# A helical minibinder against a Corallincola SCO family protein

The target is an SCO family protein from Corallincola, and the sequence used here may cover only one domain of it.

Target sequence: MTWYMRIGVVVLLAAAAIGGWFSYQQISKVPEVAVTADLFSPSRSLPAFTLRDQQGSMFTNASLKGHWTLLFLGYTFCPDICPTTMAKMTQVYPQLKQQIPELQMVMISADPKRDSAERLAEYVTYFNPEFIGVSGEHKELFPLTQRMGLVYAMVDATDSDSYTVDHSASMVLLDPNGQMRARFRPESTPGSVPTVSTAQLIDEIPVIVALPNG

The binder has 72 residues and meets the target through two helices.

Starting design: SEEEELKFLNYLFEKAYDKLFEKYDKKEEEMKKKGETSDEDYKKLANEEGKEFQKMKKIHKNAMLITAALHA

Co-folded model of the target and the binder:
Amino acid sequence: MTWYMRIGVVVLLAAAAIGGWFSYQQISKVPEVAVTADLFSPSRSLPAFTLRDQQGSMFTNASLKGHWTLLFLGYTFCPDICPTTMAKMTQVYPQLKQQIPELQMVMISADPKRDSAERLAEYVTYFNPEFIGVSGEHKELFPLTQRMGLVYAMVDATDSDSYTVDHSASMVLLDPNGQMRARFRPESTPGSVPTVSTAQLIDEIPVIVALPNG
Amino acid sequence: SEEEELKFLNYLFEKAYDKLFEKYDKKEEEMKKKGETSDEDYKKLANEEGKEFQKMKKIHKNAMLITAALHA
Repeated sequence: MTWYMRIGVVVLLAAAAIGGWFSYQQISKVPEVAVTADLFSPSRSLPAFTLRDQQGSMFTNASLKGHWTLLFLGYTFCPDICPTTMAKMTQVYPQLKQQIPELQMVMISADPKRDSAERLAEYVTYFNPEFIGVSGEHKELFPLTQRMGLVYAMVDATDSDSYTVDHSASMVLLDPNGQMRARFRPESTPGSVPTVSTAQLIDEIPVIVALPNG
Repeated sequence: SEEEELKFLNYLFEKAYDKLFEKYDKKEEEMKKKGETSDEDYKKLANEEGKEFQKMKKIHKNAMLITAALHA
């Protein structure tokens, strides 16, 4: 084998290795963090709404303007899903807030009968003093939650105060125009309550915030 | 693959959820046309949708578990 044939073989092997490495890099560069959340392109409008926050102040469509809003539908008498979700938010909120200074965390209560402004204040501030709790009449709640694809029901509904509320464990991300940008589905892990993954929120919210809105 | 099948299954159930939400949008419109706009009217409507949604979520969860078990 002549020296130029040896050089030719080495060049071909190098090209194949470079091509293989480049192909691997292109496959690995398909978005480093794939958005697995339900992404709405364009963002989805919400109906006009008027709720009350934990201080008794109006919380409306205007309250969403200028903020990225991470939103959860719950209630304070929820035994495990809500406190687990809220604890996860306590864990991820400081990191996300540092990257997204306009981020706000909102819990909508599906149980306006029991979740007074005072009770909401005690509940959300236990987890983080910056968290916002809101509620209102069902005629305000239903069209709003319906549009976001969130459901709720009063289970074993009697006239007693001991009823439970079944609700979606999903979380919704609203953009600074007050429109729905994404929805995060809960994950099931054996032996635990189904709640949205903290890893998904940490990994995907910054990516979603950076995406063009459709 | 298992991932692709689970993804497609999620897609099918998300279509079913969209139809459920559309159904209850129409029920809300009819309720409002009848002048049934009290807080109890909306609470009843939410309860009906929530019960139907929970049944569908249970079926969806079981379908996902069965599909995963078939690939184990």

The site centres on a target helix bearing His138, Lys139, Phe142, Pro143 and Gln146, and on the neighbouring strand from Leu150 to Met154. The target's Glu137 lies at one end, and its Arg185 sits in a loop toward the other.

All structures and binding effects here come from computational prediction, with nothing measured. Each variant is built on the best design so far, the incumbent, and compared with it. Mutations always refer to the binder.

## The second helix against Phe142 and Val151

Glu49Phe + Phe53Gln is predicted to be harmless but no help. The original Glu49 hydrogen-bonds to the target's Gln146 and rests against its Val151, which Phe53 also touches. Phe49 lies against both target residues but cannot make the hydrogen bond, while Gln53 still reaches Val151. The new ring may make up for the one removed. The starting design remains the incumbent.

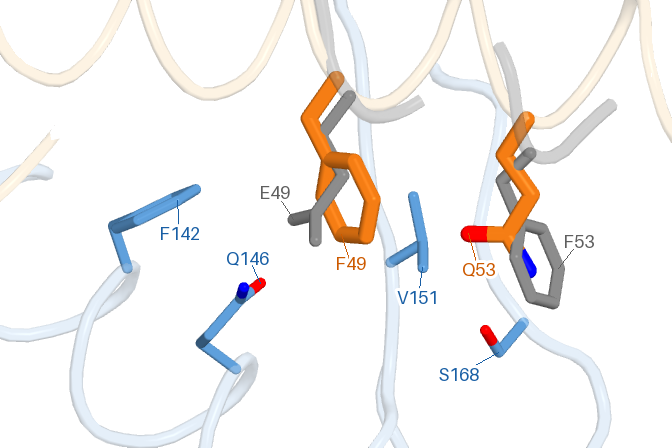
Glu49Phe + Phe53Gln near the target's Gln146 and Val151, with old side chains in gray, new ones in orange and target residues in blue. Only one of the repeated predictions is pictured each time, with dashes for its possible hydrogen bonds; the discussion ignores those that don't recur across predictions.

Tyr42His + Glu49Lys is predicted to bind worse and is dropped. Like the tyrosine, His42 lies against the target's His138, Lys139, Phe142 and Pro143. Lys49 keeps the Gln146 hydrogen bond and adds one to the target's Leu150 backbone, although the binder's Glu14 loses its salt bridge to Arg185. A smaller, more polar ring at 42 may cover its patch less well, but either mutation could be responsible.

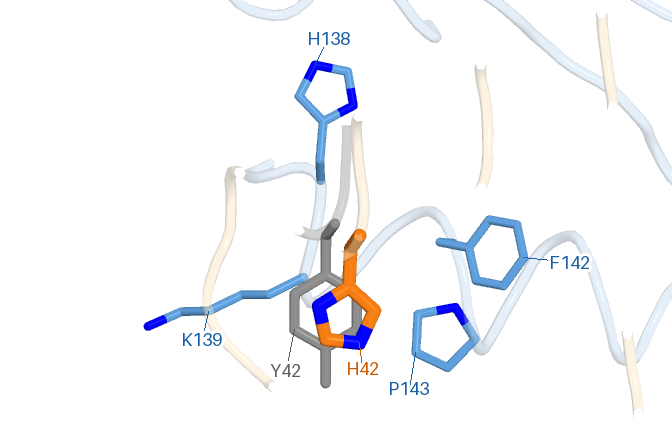
Tyr42His beside the target's His138, Lys139, Phe142 and Pro143.

With Tyr42Arg + Phe53Tyr, predicted binding is far worse. The complex has no reliable placement, so there are no new contacts to read. Arginine would put a flexible positive group near the target's His138 and Lys139, where a flat ring had been. That is a plausible cause, though a hydroxyl added to the ring beside Val151 could also contribute. Neither mutation is kept.

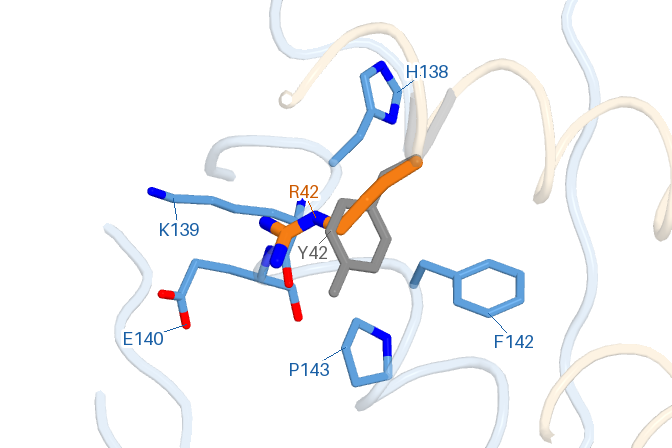
Tyr42Arg laid onto the earlier design's pose, near the target's His138, Lys139, Phe142 and Pro143.

## The Arg185 and Glu137 edges

Glu14Ser leaves predicted binding about the same and is not carried forward. Serine still touches the target's Arg185 but gives up the glutamate's salt bridge. The binder's Asp18, one helical turn along, now pairs with that arginine, which may explain why the loss costs nothing. Phe53 also reaches the target's Ser168, and Ala68 its Pro190.

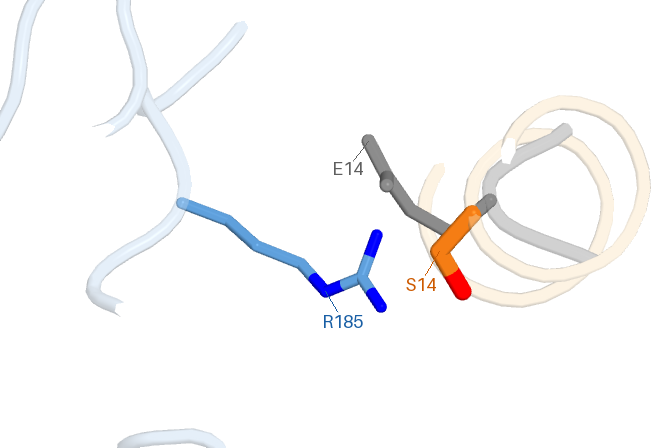
Glu14Ser beside the target's Arg185, with the old binder laid onto the new pose.

Asp39Gln + Tyr42Leu is predicted to be very harmful and is discarded. Again the binder finds no dependable position. In the incumbent, Asp39 accepts hydrogen bonds from the backbone of the target's His138 and Lys139, a typical way for a carboxylate to cap the start of a helix. Glutamine lacks that charge, and leucine lacks the broad face of Tyr42. Both changes could loosen the same end of the interface.

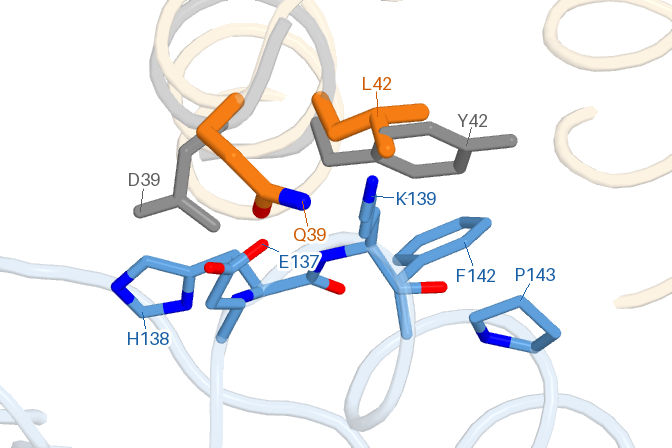
Asp39Gln + Tyr42Leu laid onto the earlier design's pose, near the target's Glu137, His138, Lys139 and Phe142.

## The Val151 strand and its surroundings

Glu49Gln + Phe53Trp is predicted to bind better and becomes the incumbent. Gln49 preserves the glutamate's hydrogen bond to the target's Gln146 and its contact with Val151, without the charge. Where Phe53 touched only Val151, the larger indole also spans the target's Asp166, His167 and Ser168. The binder's Tyr17 joins in, leaning on Val151 and hydrogen-bonding to Ser168 and the Gly149 backbone. The wider coverage suggests that tryptophan drives the gain, but neither mutation is tested alone.

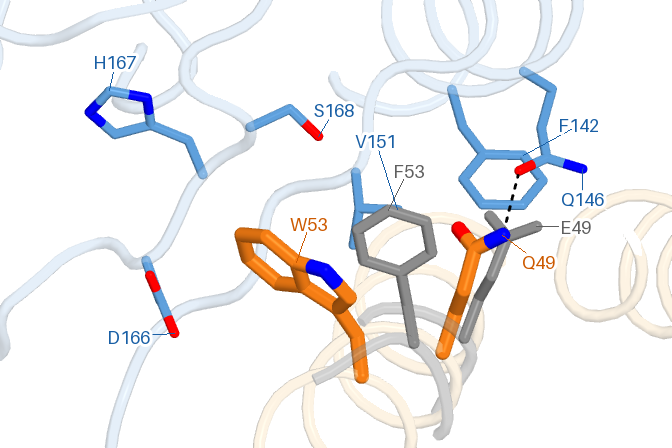
Phe53Trp + Glu49Gln with the target's Gln146, Val151, Asp166, His167 and Ser168.

## Along the helix that starts at His138

Asp25Arg + Tyr42Phe makes little difference to predicted binding, so the incumbent stands. Arg25 finds no stable partner, and the aspartate's hydrogen bond to the target's Gln146 is gone. Phe42 covers His138, Lys139, Phe142 and Pro143 just as tyrosine does. Both that hydrogen bond and the tyrosine hydroxyl therefore look dispensable.

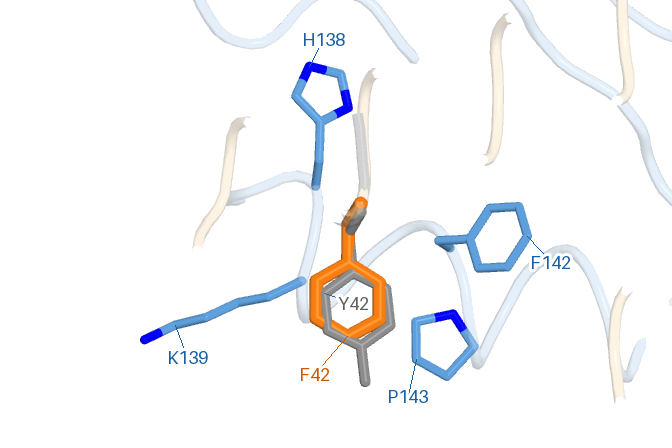
Tyr42Phe against the target's His138, Lys139, Phe142 and Pro143.

Asp39Arg is predicted to be harmful and is not kept. Asp39 sits close to the like charge of the target's Glu137, and arginine turns that apparent repulsion into a salt bridge. However, it gives up the backbone hydrogen bonds to His138 and Lys139, and farther away the binder's Tyr17 loses its hold on Gly149, Val151 and Ser168. The likely lesson is that capping the helix is worth more than an exposed ion pair.

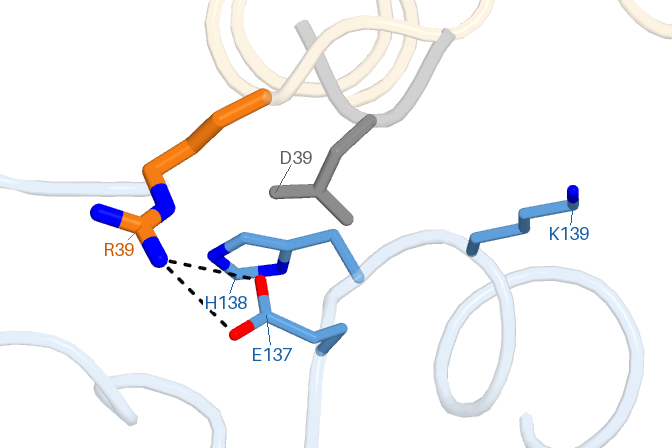
Asp39Arg near the target's Glu137, His138 and Lys139.

## The flanks at Arg185, Phe142 and His138

For Glu14Arg + Glu28Val the prediction is essentially unchanged, and neither is adopted. In this incumbent, Glu14 touches the target's Arg185 without forming a salt bridge. Arg14 keeps the contact and pairs with the target's Asp38, but it also brings positive charge close to Arg185, so the effects may cancel. Val28 rests on the target's Phe142 as the glutamate did.

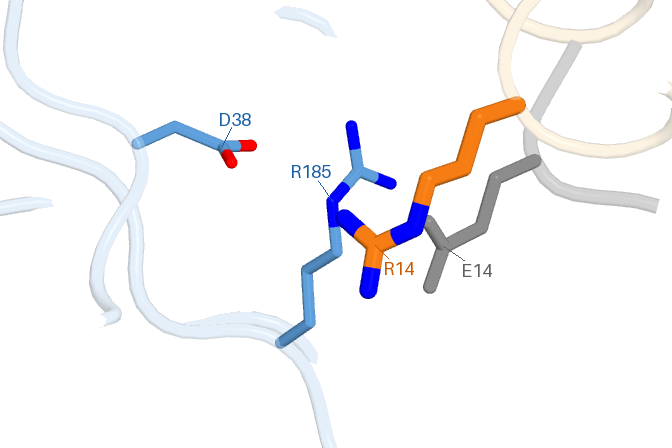
Glu14Arg with the target's Asp38 and Arg185.

Glu28Lys + Lys43Arg is predicted to be harmless, with no gain to carry forward. Residue 28 stays against the target's Phe142 despite the charge reversal, and Arg43 lies along His138 as lysine did. Position 28 seems to offer mainly the carbon part of its side chain, which glutamate, valine and lysine can all supply.

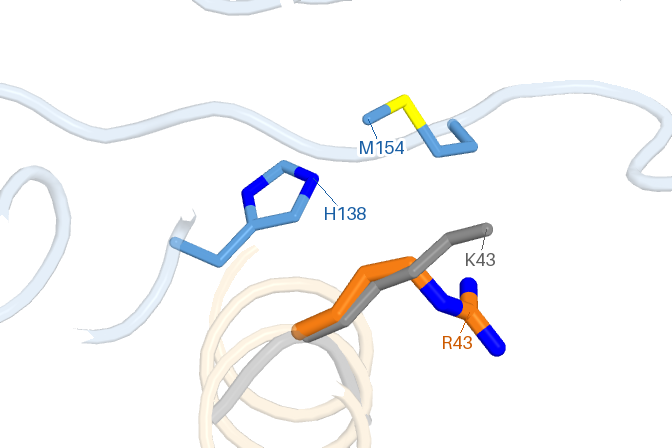
Lys43Arg near the target's His138 and Met154.

Glu14Asn is predicted to be helpful, and this variant takes over as the incumbent. Asparagine touches the target's Arg185 much as glutamate did, and the gains appear elsewhere. The binder's Asn10 hydrogen-bonds to the backbone of the target's Ser188, Met64 settles against that serine, and Leu6 meets Pro190. A shorter polar side chain may let this end of the binder sit closer to the loop. Serine gave no such benefit in the earlier background, so shortness alone is not a sufficient explanation.

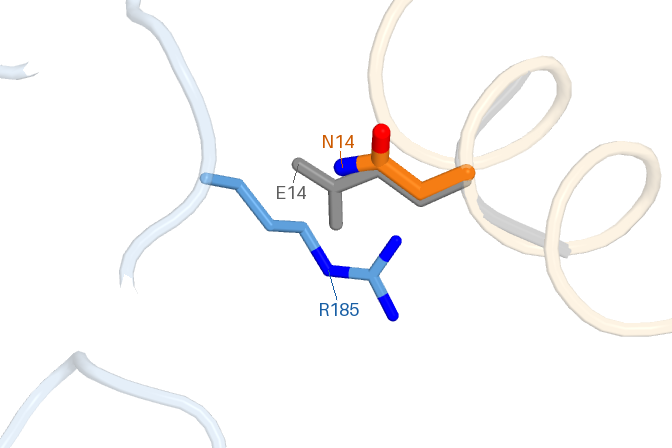
Glu14Asn beside the target's Arg185, with the old binder laid onto the new pose.

## Along the first helix

Glu28His is predicted to bind about as well as the incumbent and is set aside. The imidazole keeps the glutamate's contact with the target's Phe142 and extends to Pro143. The extra contact brings no evident benefit, as might be expected of a tolerant position on the rim.

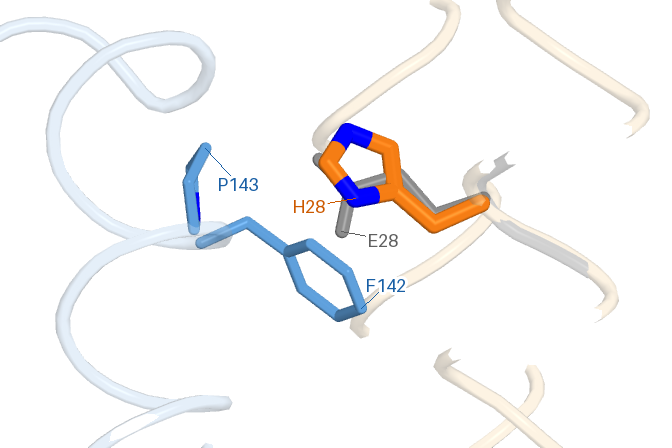
Glu28His against the target's Phe142 and Pro143.

Lys7Arg has no appreciable predicted effect, and lysine stays. Neither side chain makes a lasting contact with the target, so exchanging one long positive residue for another gives the interface nothing new.

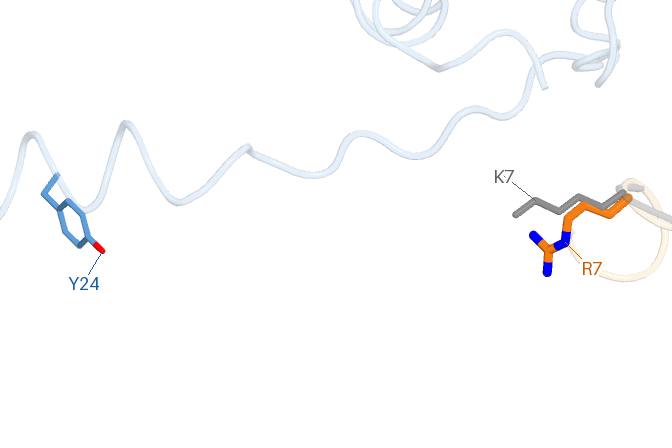
Lys7Arg, shown with the target's Tyr24.

The prediction for Tyr24Ile is neutral, leaving the incumbent in place. The binder's Tyr24 only grazes the target's Phe142 and Gln146, whereas isoleucine sits more firmly against both. A branched hydrophobic side chain suits the phenyl ring of Phe142, and the contacts do not explain why the closer fit earns nothing.

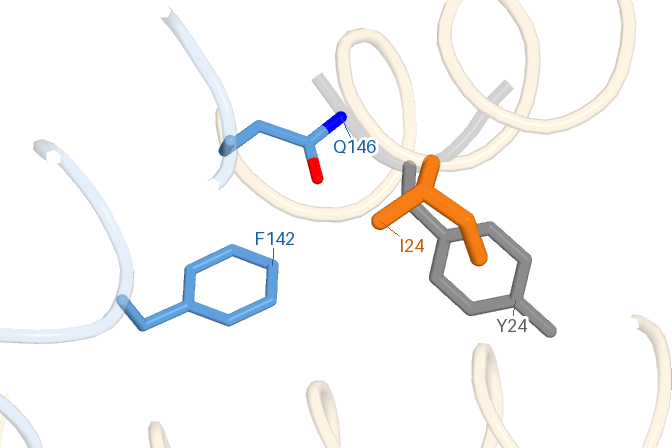
Tyr24Ile against the target's Phe142 and Gln146.

Phe21Ile + Asp39Glu is predicted to be harmless, though no better, and is not retained. Ile21 keeps the backbone hydrogen bond with the target's Gln146 and still touches Gly149, but it loses the ring's reach to Leu150 and Val151. A new hydrogen bond from the binder's Tyr17 to the Val151 backbone may compensate. Glu39 preserves the aspartate's bonds to the His138 and Lys139 backbone, supporting the idea that the carboxylate is what matters there.

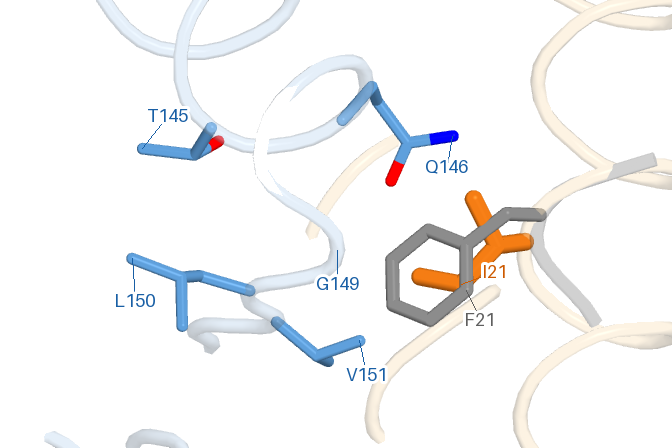
Phe21Ile near the target's Gln146, Gly149, Leu150 and Val151.

## Contacts with Phe142 and Arg185

With Tyr42Trp, predicted binding holds level, and tyrosine is retained. The indole covers the same patch of target His138, Lys139, Phe142 and Pro143. Nearby, the binder's Glu28, Lys43 and Asn47 pick up contacts with the target's Pro143, Met154 and Ala153, respectively. The patch accommodates a bigger ring, but tyrosine apparently covers it well enough.

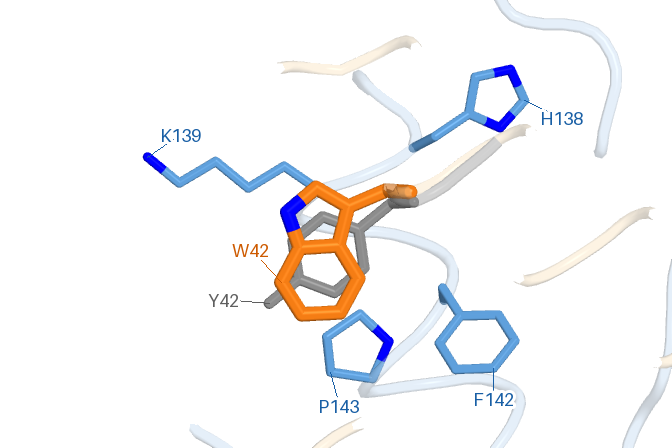
Tyr42Trp against the target's His138, Lys139, Phe142 and Pro143.

Asn14Leu + Leu45Arg is predicted to bind worse and is dropped. Leu14 still touches the target's Arg185, and Arg45 still touches Phe142. However, the binder's Leu6 leaves Pro190, Asn10 loses its bond to the Ser188 backbone, and Asp18 loses a salt bridge to Arg183. The losses at Leu6 and Asn10 undo contacts that arrived with Asn14, which points toward position 14. A charge in place of Leu45 may also suit Phe142 poorly.

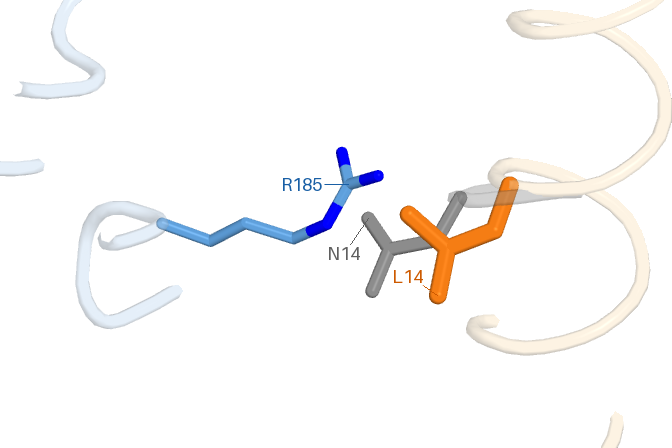
Asn14Leu beside the target's Arg185.

## The resulting interface

The best design overall carries Glu14Asn + Glu49Gln + Phe53Trp. It is predicted to bind far better than the starting design, with a confidently modelled interface.

Final design: SEEEELKFLNYLFNKAYDKLFEKYDKKEEEMKKKGETSDEDYKKLANEQGKEWQKMKKIHKNAMLITAALHA

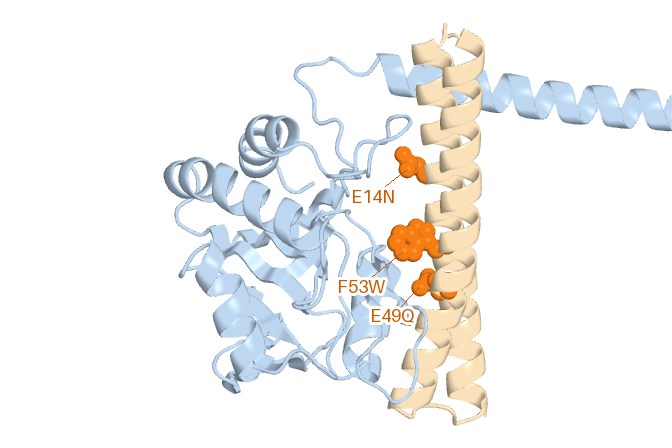
The final complex, with the target in pale blue, the binder in pale orange and the side chains that differ from the start as orange spheres.

At the target's His138 helix, the predictions favor a carboxylate at binder position 39 to cap the backbone, even with Glu137 close by. They also favor a large aromatic at 42, where tyrosine, phenylalanine and tryptophan all serve. The binder's Leu45 and Ala46 add nonpolar cover for Phe142.

Around the target's Val151, the favored pair is Gln49, hydrogen-bonded to Gln146, and Trp53, extending toward Asp166, His167 and Ser168. The binder's Tyr17 and Phe21 complete that patch, while its Gln54 and Lys57 give Asp166 polar partners.

Beside the target's Arg185, the predictions favor a small neutral amide at 14. The binder's Asp18 supplies the charge, pairing with Arg183 and Arg185. Its Asn10 bonds to the Ser188 backbone, and Leu6, Met64, Leu65 and Ala68 gather around Pro190.

Binder positions 7, 24, 25 and 28 tolerate the changes tried but offer no predicted gain. The clearest thing to avoid is arginine at 39, which trades the helix cap for a salt bridge. Histidine, arginine or leucine at 42, and leucine at 14 together with arginine at 45, also look unfavorable, although that evidence comes only from paired mutations.